# Substitutions in a minibinder against an RHS repeat protein

The target is an RHS repeat protein from Enterobacteriaceae.

Target sequence: MVNAHGITWKYDVNGRLVEKLVDKGGYRPLQWRYRWDIRSQLTGIETPDGERWEYRSDPYGRRISKRCTSHAKPGMDFHWNGDQLTDEIPVGSDGKPDDENAIR

Starting binder: SKYKYNFFKFLLKGESPKDIQQIGIIMEEEYEELMEIIEKILFDKKNRKKYIKKFKKKLKIFLKNLSDLLKLLGKKKAKKNVDKYIKLLN

This is the structural model for those sequences.
């Protein structure tokens, strides 16, 4: 367990980050949990509110989508040009892009 | 967000897009806290000086937490760069 400046980082036996704890002085700390694949790409998070998000990456390891699997929340698609993130496109809960709400 | 990605790209000079984005996800809440203060600085003229002081304090804490994360992830070169920014805030 590592505690630095209000954040506690926890690691599994393989040295991968599995947990972030943020102490805001309340009843209990806020907790994020992380999942990783065998190539050390982040594949999922769980937020303090119990939301579960899943990520997909392209063959270069760049994140191309996120989707909420626990709640009916819009996801996001990410478009890249080389090492530049060029577009973020909200995706409805039905899995289709919503270009009207795209963030550039 | 694109602004978040570019913010971390600047701080993590030389790291891969994968690592920059992953670190940005891990520290998203802390980034958003900084951006909330920036919004106050831009749009609350009456209290601007107060929010500038708050921003500098929060940014220093943010960078220290990022430095610890970078050490734990084995990103020694990026950690050195972040540590330089921490010193500039003193």
């Amino acid at each position: 367990m590592v505690n630095a400046h209000g954040i506690t980082w926890k690691y599994d036996v393989n040295g991968r980050l599995v947990e972030k704890l943020v102490d805001k002085g309340g009843y209990r700390p806020l907790q994020w949990r992380y999942r990783w694949d065998i190539r050390s790409q982040l594949t999922g998070i769980e937020t303090p509110d119990g939301e579960r998000w899943e990520y997909r990456s392209d063959p270069y390891g760049r994140r191309i989508s996120k989707r909420c699997t626990s709640h009916a929340k819009p996801g996001m698609d990410f478009h890249w040009n080389g090492d530049q993130l060029t577009d973020e496109i909200p995706v409805g809960s039905d899995g289709k892009p919503d270009d009207e709400n795209a963030i550039r | 967000s694109k602004y978040k990605y570019n913010f971390f790209k600047f701080l993590l000079k030389g790291e891969s897009p994968k690592d920059i984005q992953q670190i940005g996800i891990i520290m998203e809440e802390e980034y958003e806290e900084l951006m909330e203060i920036i919004e106050k600085i831009l749009f609350d003229k009456k209290n601007r000086k107060k929010y500038i002081k708050k921003f500098k304090k929060k940014l220093k804490i943010f960078l220290k937490n990022l430095s610890d994360l970078l050490k734990l992830l084995g990103k020694k070169k990026a950690k050195k760069n972040v540590d330089k920014y921490i010193k500039l805030l003193n």

Every structure and binding outcome here is a computed prediction, not a measurement.

## Helix 2 and its neighbors

Is the binder's Q21->T variant worth synthesizing for tighter binding? Probably not: predicted binding looks unchanged. Binder Q21 hydrogen-bonds to the backbone of target R63 and rests against R63 and W80. The shorter threonine keeps only the packing against R63, so the other contacts seem dispensable. The starting design remains the running best, which changes only when a round improves on it.

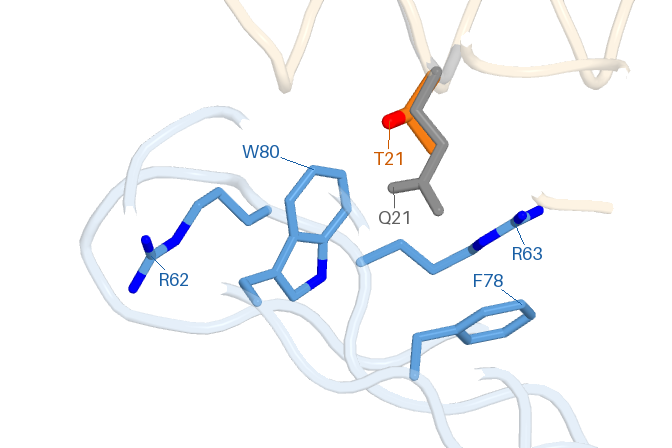
Q21->T near target R62, R63 and W80, with the old side chain gray, the new one orange and target residues blue. Dashes in these pictures mark polar contacts in a single prediction; the description keeps to bonds found in a majority of the models.

What does P17->V do to affinity for the target? It raises predicted affinity, and V17 is carried forward. Both side chains sit in helix 2 against target R62, W80 and D83, while binder Q21 loses some packing, so the contacts alone do not explain the gain. Valine's compact, branched, nonpolar shape may simply fit this patch better.

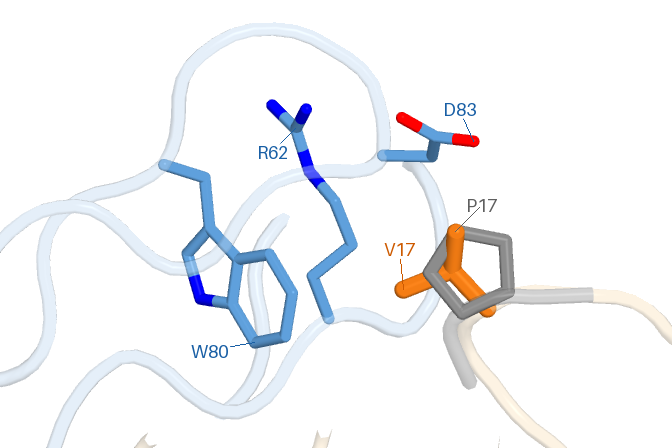
P17->V beside target R62, W80 and D83.

Consider D68->Q. Does it raise, lower or preserve binding? It is predicted to preserve it. Either residue touches target A4 from helix 3, suggesting that the negative charge matters little here. Binder N65 also loses its hydrogen bond to the backbone of target H5, at no evident cost.

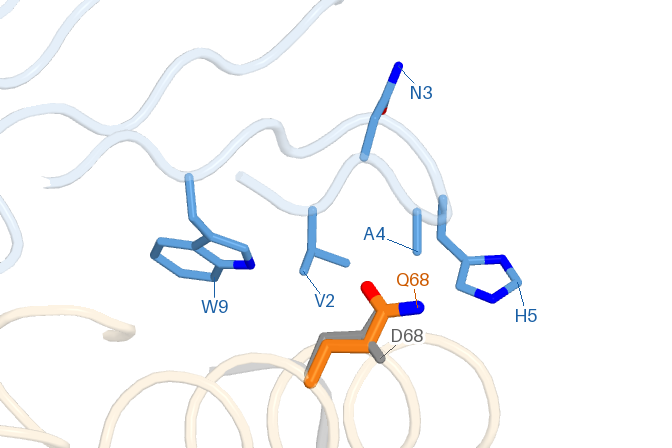
D68->Q near target N3, A4, H5 and W9.

Relative to the running best, is Q22->N a tighter or a looser binder? Neither: modelled affinity is about the same. Binder Q22, in helix 2, lies against target W36 and L42 and hydrogen-bonds to the L42 backbone. Asparagine gives up the L42 packing, keeps the rest and adds a bond to the backbone of target S40, plausibly an even trade.

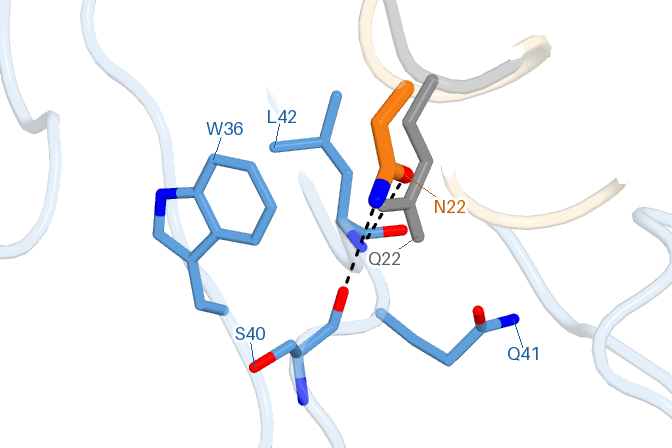
Q22->N among target W36, S40, Q41 and L42.

Is Y5->F + I25->E worth making for a tighter grip? No, it is predicted to bind worse. In helix 1, phenylalanine still meets target W80 and L85 but lacks the hydroxyl that bonded to the D83 backbone. In helix 2, glutamate stays against target L42 and R63 and forms a salt bridge with R63, but loses isoleucine's contact with Y55. Either the missing hydroxyl or a charge in a partly nonpolar site could be responsible.

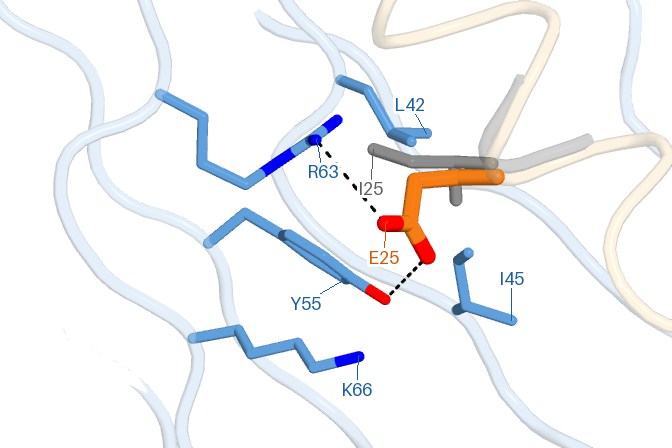
I25->E near target L42, Y55 and R63.

What happens to affinity with E30->R? Predicted affinity falls sharply. Binder E30, in helix 2, leans on target I7 and forms a salt bridge with K20, whereas arginine only grazes target H5, G6, I7 and V22. Binder E29 also loses its hydrogen bond to target W32, and binder E33 its salt bridge to target K24. Reversing the charge near two target lysines probably unsettles this whole acidic stretch.

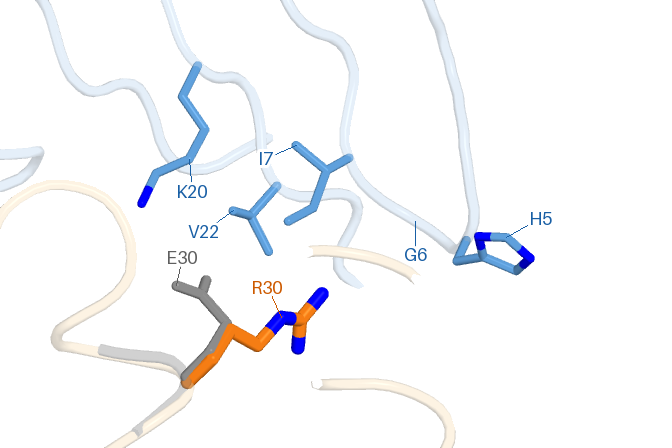
E30->R near target I7, K20 and V22.

## The flanking helices and position 17

Consider K58->Y + L73->E, both in helix 3. Does the pair raise, lower or preserve binding? It raises predicted binding, and both substitutions join V17 in the running best. Binder K58 sits near the similarly charged target K24, and tyrosine removes that pairing without making a lasting contact of its own. Binder L73 has no stable partner, whereas glutamate touches and hydrogen-bonds to target Y11. Less repulsion, the new bond or both could account for the gain.

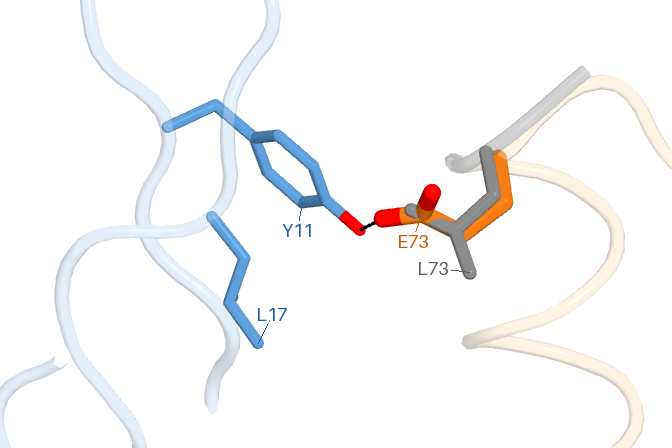
L73->E beside target Y11 and L17.

Is S1->H + V17->W tighter or looser than the running best? Looser, the prediction says. At the binder's N-terminus, histidine keeps the backbone hydrogen bond to target E88 and adds packing against E88 and I103. Tryptophan retains target R62 and D83 but exchanges W80 for Y60 and G61, and the salt bridge from binder K9 to target D83 disappears. The large ring may fit poorly where valine sat, although this round cannot separate the two substitutions.

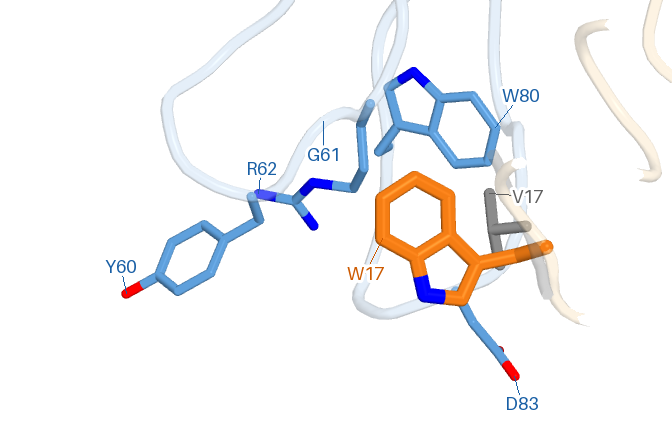
V17->W among target Y60, G61, R62, W80 and D83.

Would L72->K + E73->Q repay synthesis if the goal is tighter binding? Probably not, as computed binding is about level. Lysine lies against target W9 and Y11 as leucine does, presumably through its hydrocarbon stem. Glutamine only brushes Y11 and loses the hydrogen bond. That bond therefore looks inessential, unless the lysine compensates for it.

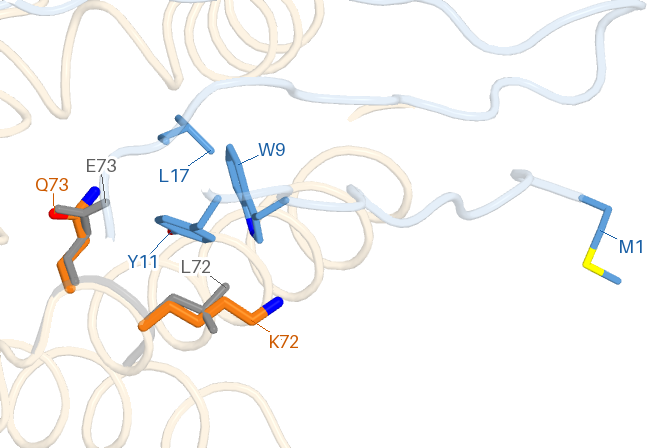
L72->K + E73->Q near target W9, Y11 and L17.

What does V17->K do to affinity? It reduces predicted affinity. Lysine keeps valine's contacts with target R62, W80 and D83, but brings a positive charge close to R62. Repulsion is a likely cause, though contacts also rearrange around binder K18, Q21 and Q22.

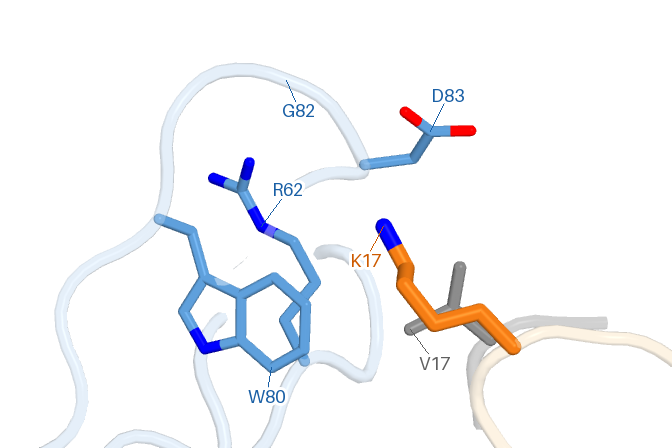
V17->K beside target R62, W80 and D83.

Take L72->W. Does it raise, lower or preserve binding? It preserves modelled binding. Tryptophan meets the same target residues as leucine, W9 and Y11, while binder K64 loses touch with target H5. The larger ring finds no additional partner, which may be why it brings no benefit.

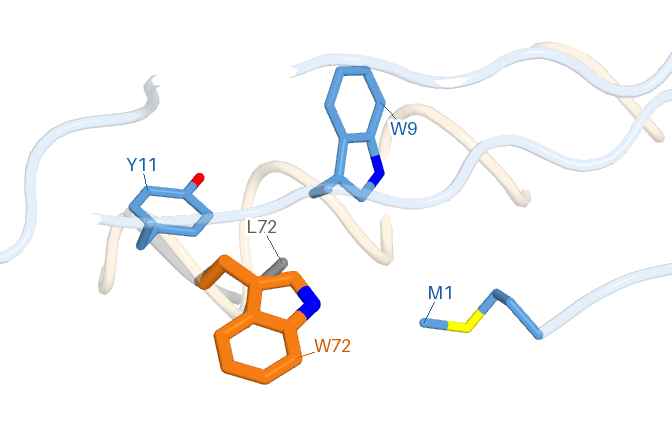
L72->W near target M1, W9 and Y11.

Against the running best, is V17->N + N65->D tighter or looser? It is predicted to be far looser. Asparagine at 17 loses valine's hold on target R62, W80 and D83. In helix 3, aspartate gains a salt bridge with target K20 but gives up packing against H5 and I7 and the bond to the H5 backbone. The binder also shifts on the target, so the damage cannot be assigned to either site alone.

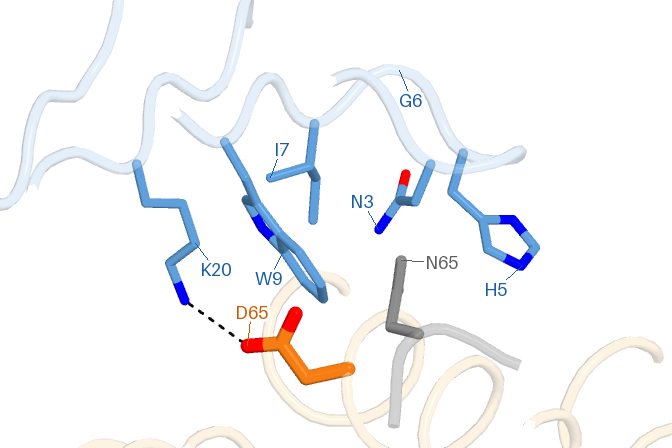
N65->D near target H5, I7 and K20.

Is Y5->H worth synthesizing to gain affinity? Probably not, since expected binding hardly moves. Histidine reproduces tyrosine's packing against target W80 and L85 and its hydrogen bond to the D83 backbone. An aromatic ring that can donate a hydrogen bond appears sufficient here.

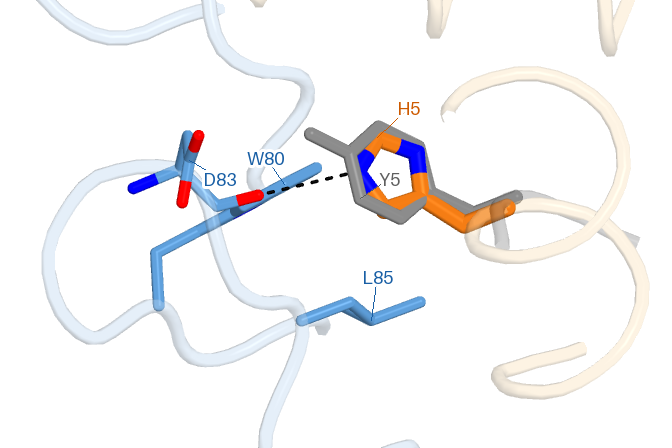
Binder Y5->H beside target W80, D83 and L85.

## Around target K20 and W9

How does S1->K + E30->V affect affinity? It greatly reduces predicted affinity. Lysine loses the backbone bond to target E88 and scarcely reaches that residue. Valine loses both target I7 and the K20 salt bridge, and binder E29 again loses its bond to target W32. The resemblance to E30->R points toward position 30, though position 1 may contribute.

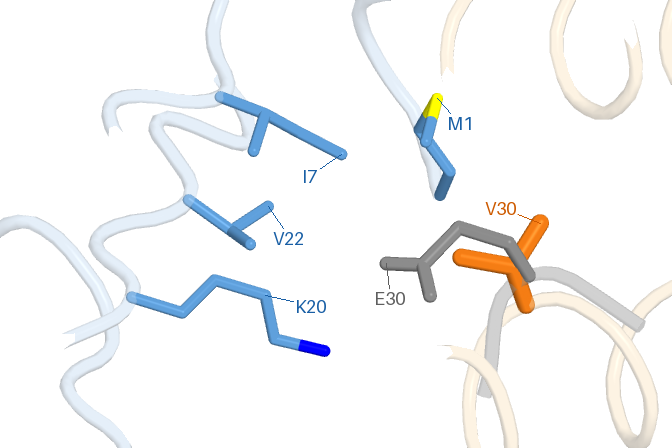
E30->V near target I7, K20 and V22.

Consider E30->K + L69->H. Is binding raised, lowered or preserved? It is lowered in the prediction. Lysine keeps the contact with target I7 but cannot form the K20 salt bridge. In helix 3, histidine retains leucine's contact with target W9 and adds a hydrogen bond to Y11. Loss of the acid is again a plausible cause, but the histidine's own effect is unknown.

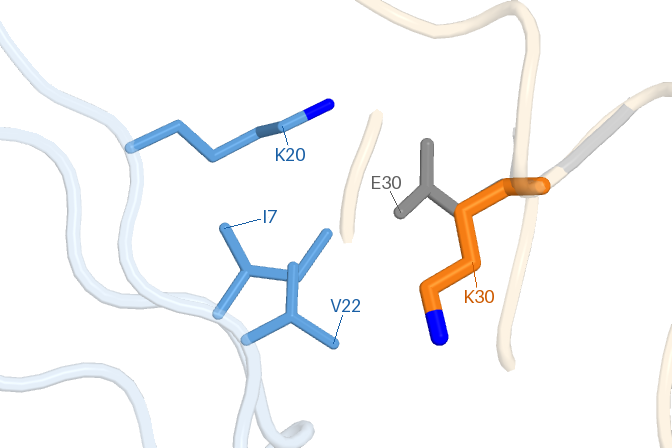
E30->K beside target I7, K20 and V22.

Does I26->A bind more tightly or more loosely than the running best? Much more loosely, by prediction. From helix 2, binder I26 nestles among target W9, L17, Y34 and W36. Alanine keeps the backbone hydrogen bond to target K20 and adds one to W9, but loses all that packing. A methyl group probably leaves this hydrophobic pocket underfilled.

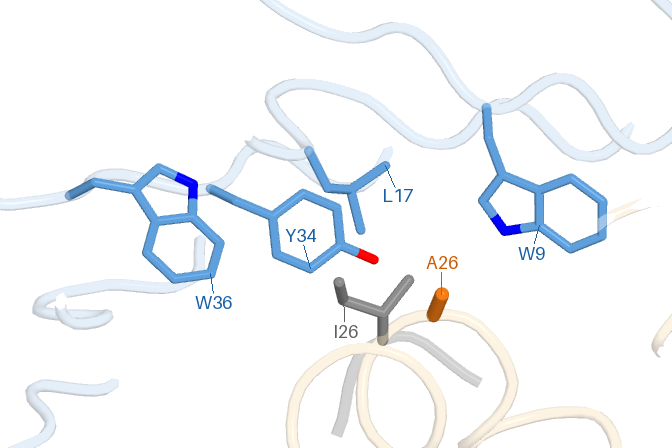
I26->A among target W9, L17, Y34 and W36.

Is E29->P + L72->K worth making for tighter binding? Probably not: predicted binding is much the same. In helix 2, proline stays against target W32 but loses glutamate's hydrogen bond to it and the salt bridge with K20. Lysine again keeps target W9 and Y11. New contacts from binder M27 and D68 to target W9 may offset the losses, or the polar bonds of E29 may count for little.

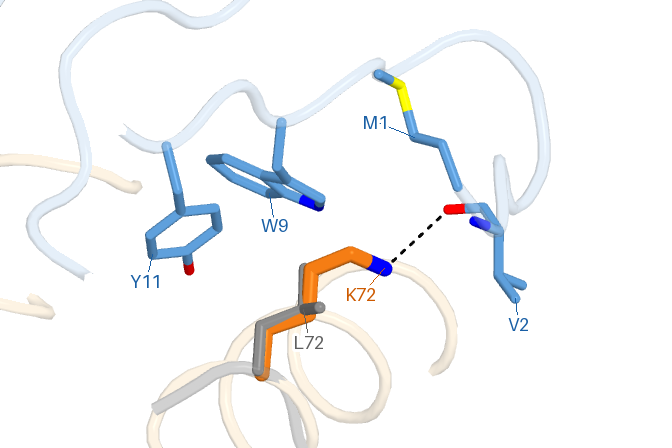
L72->K near target W9 and Y11.

What does E29->D + D68->S do to affinity? It leaves computed affinity essentially alone. Aspartate keeps the packing and hydrogen bond with target W32 but loses the K20 salt bridge. Binder D68 only skims target N3, H5 and W9, and serine skims just W9. Target K20 seems to need the salt bridge from binder E29 less than the one from E30.

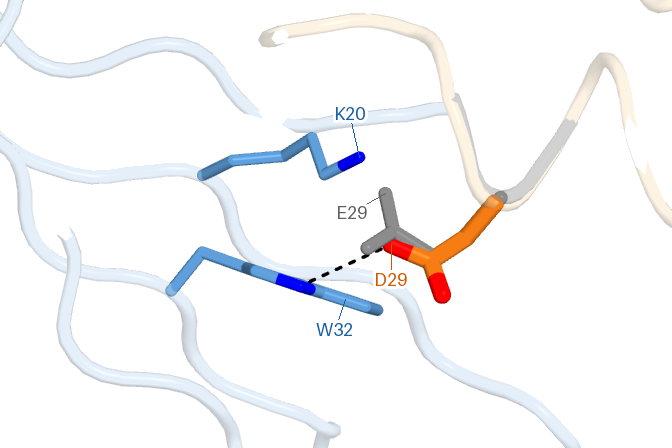
E29->D beside target K20 and W32.

## The whole interface

The overall best design carries P17->V + K58->Y + L73->E and is predicted to bind far better than the start.

Final binder: SKYKYNFFKFLLKGESVKDIQQIGIIMEEEYEELMEIIEKILFDKKNRKKYIKKFKKYLKIFLKNLSDLLKLEGKKKAKKNVDKYIKLLN

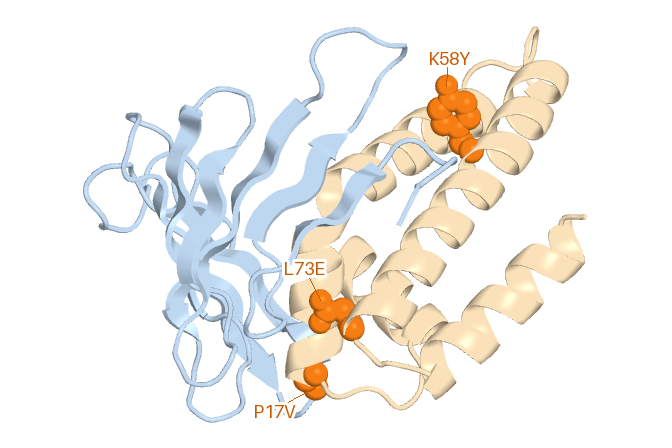
The final complex, with the target pale blue, the binder pale orange and the side chains that differ from the start as orange spheres.

What does this target want from a binder? The predictions favor an interface anchored on helix 2. Position 26 needs a substantial hydrophobic side chain, such as isoleucine, for the pocket of target W9, L17, Y34 and W36. Position 30 does best with glutamate facing target K20, and position 17 with compact, nonpolar valine against target R62 and W80.

Paired substitutions give less certain support to nonpolar I25, to a hydrogen-bonding ring at binder position 5, and to Y58 together with E73. Binder positions 21, 22, 29, 68 and 72 tolerate the replacements tried, without predicted gain.

The predictions argue against shrinking I26, removing or reversing the charge of E30, and placing a positive charge at 17, where bulky or polar residues are also suspect. They do not favor giving up established packing just to add a salt bridge.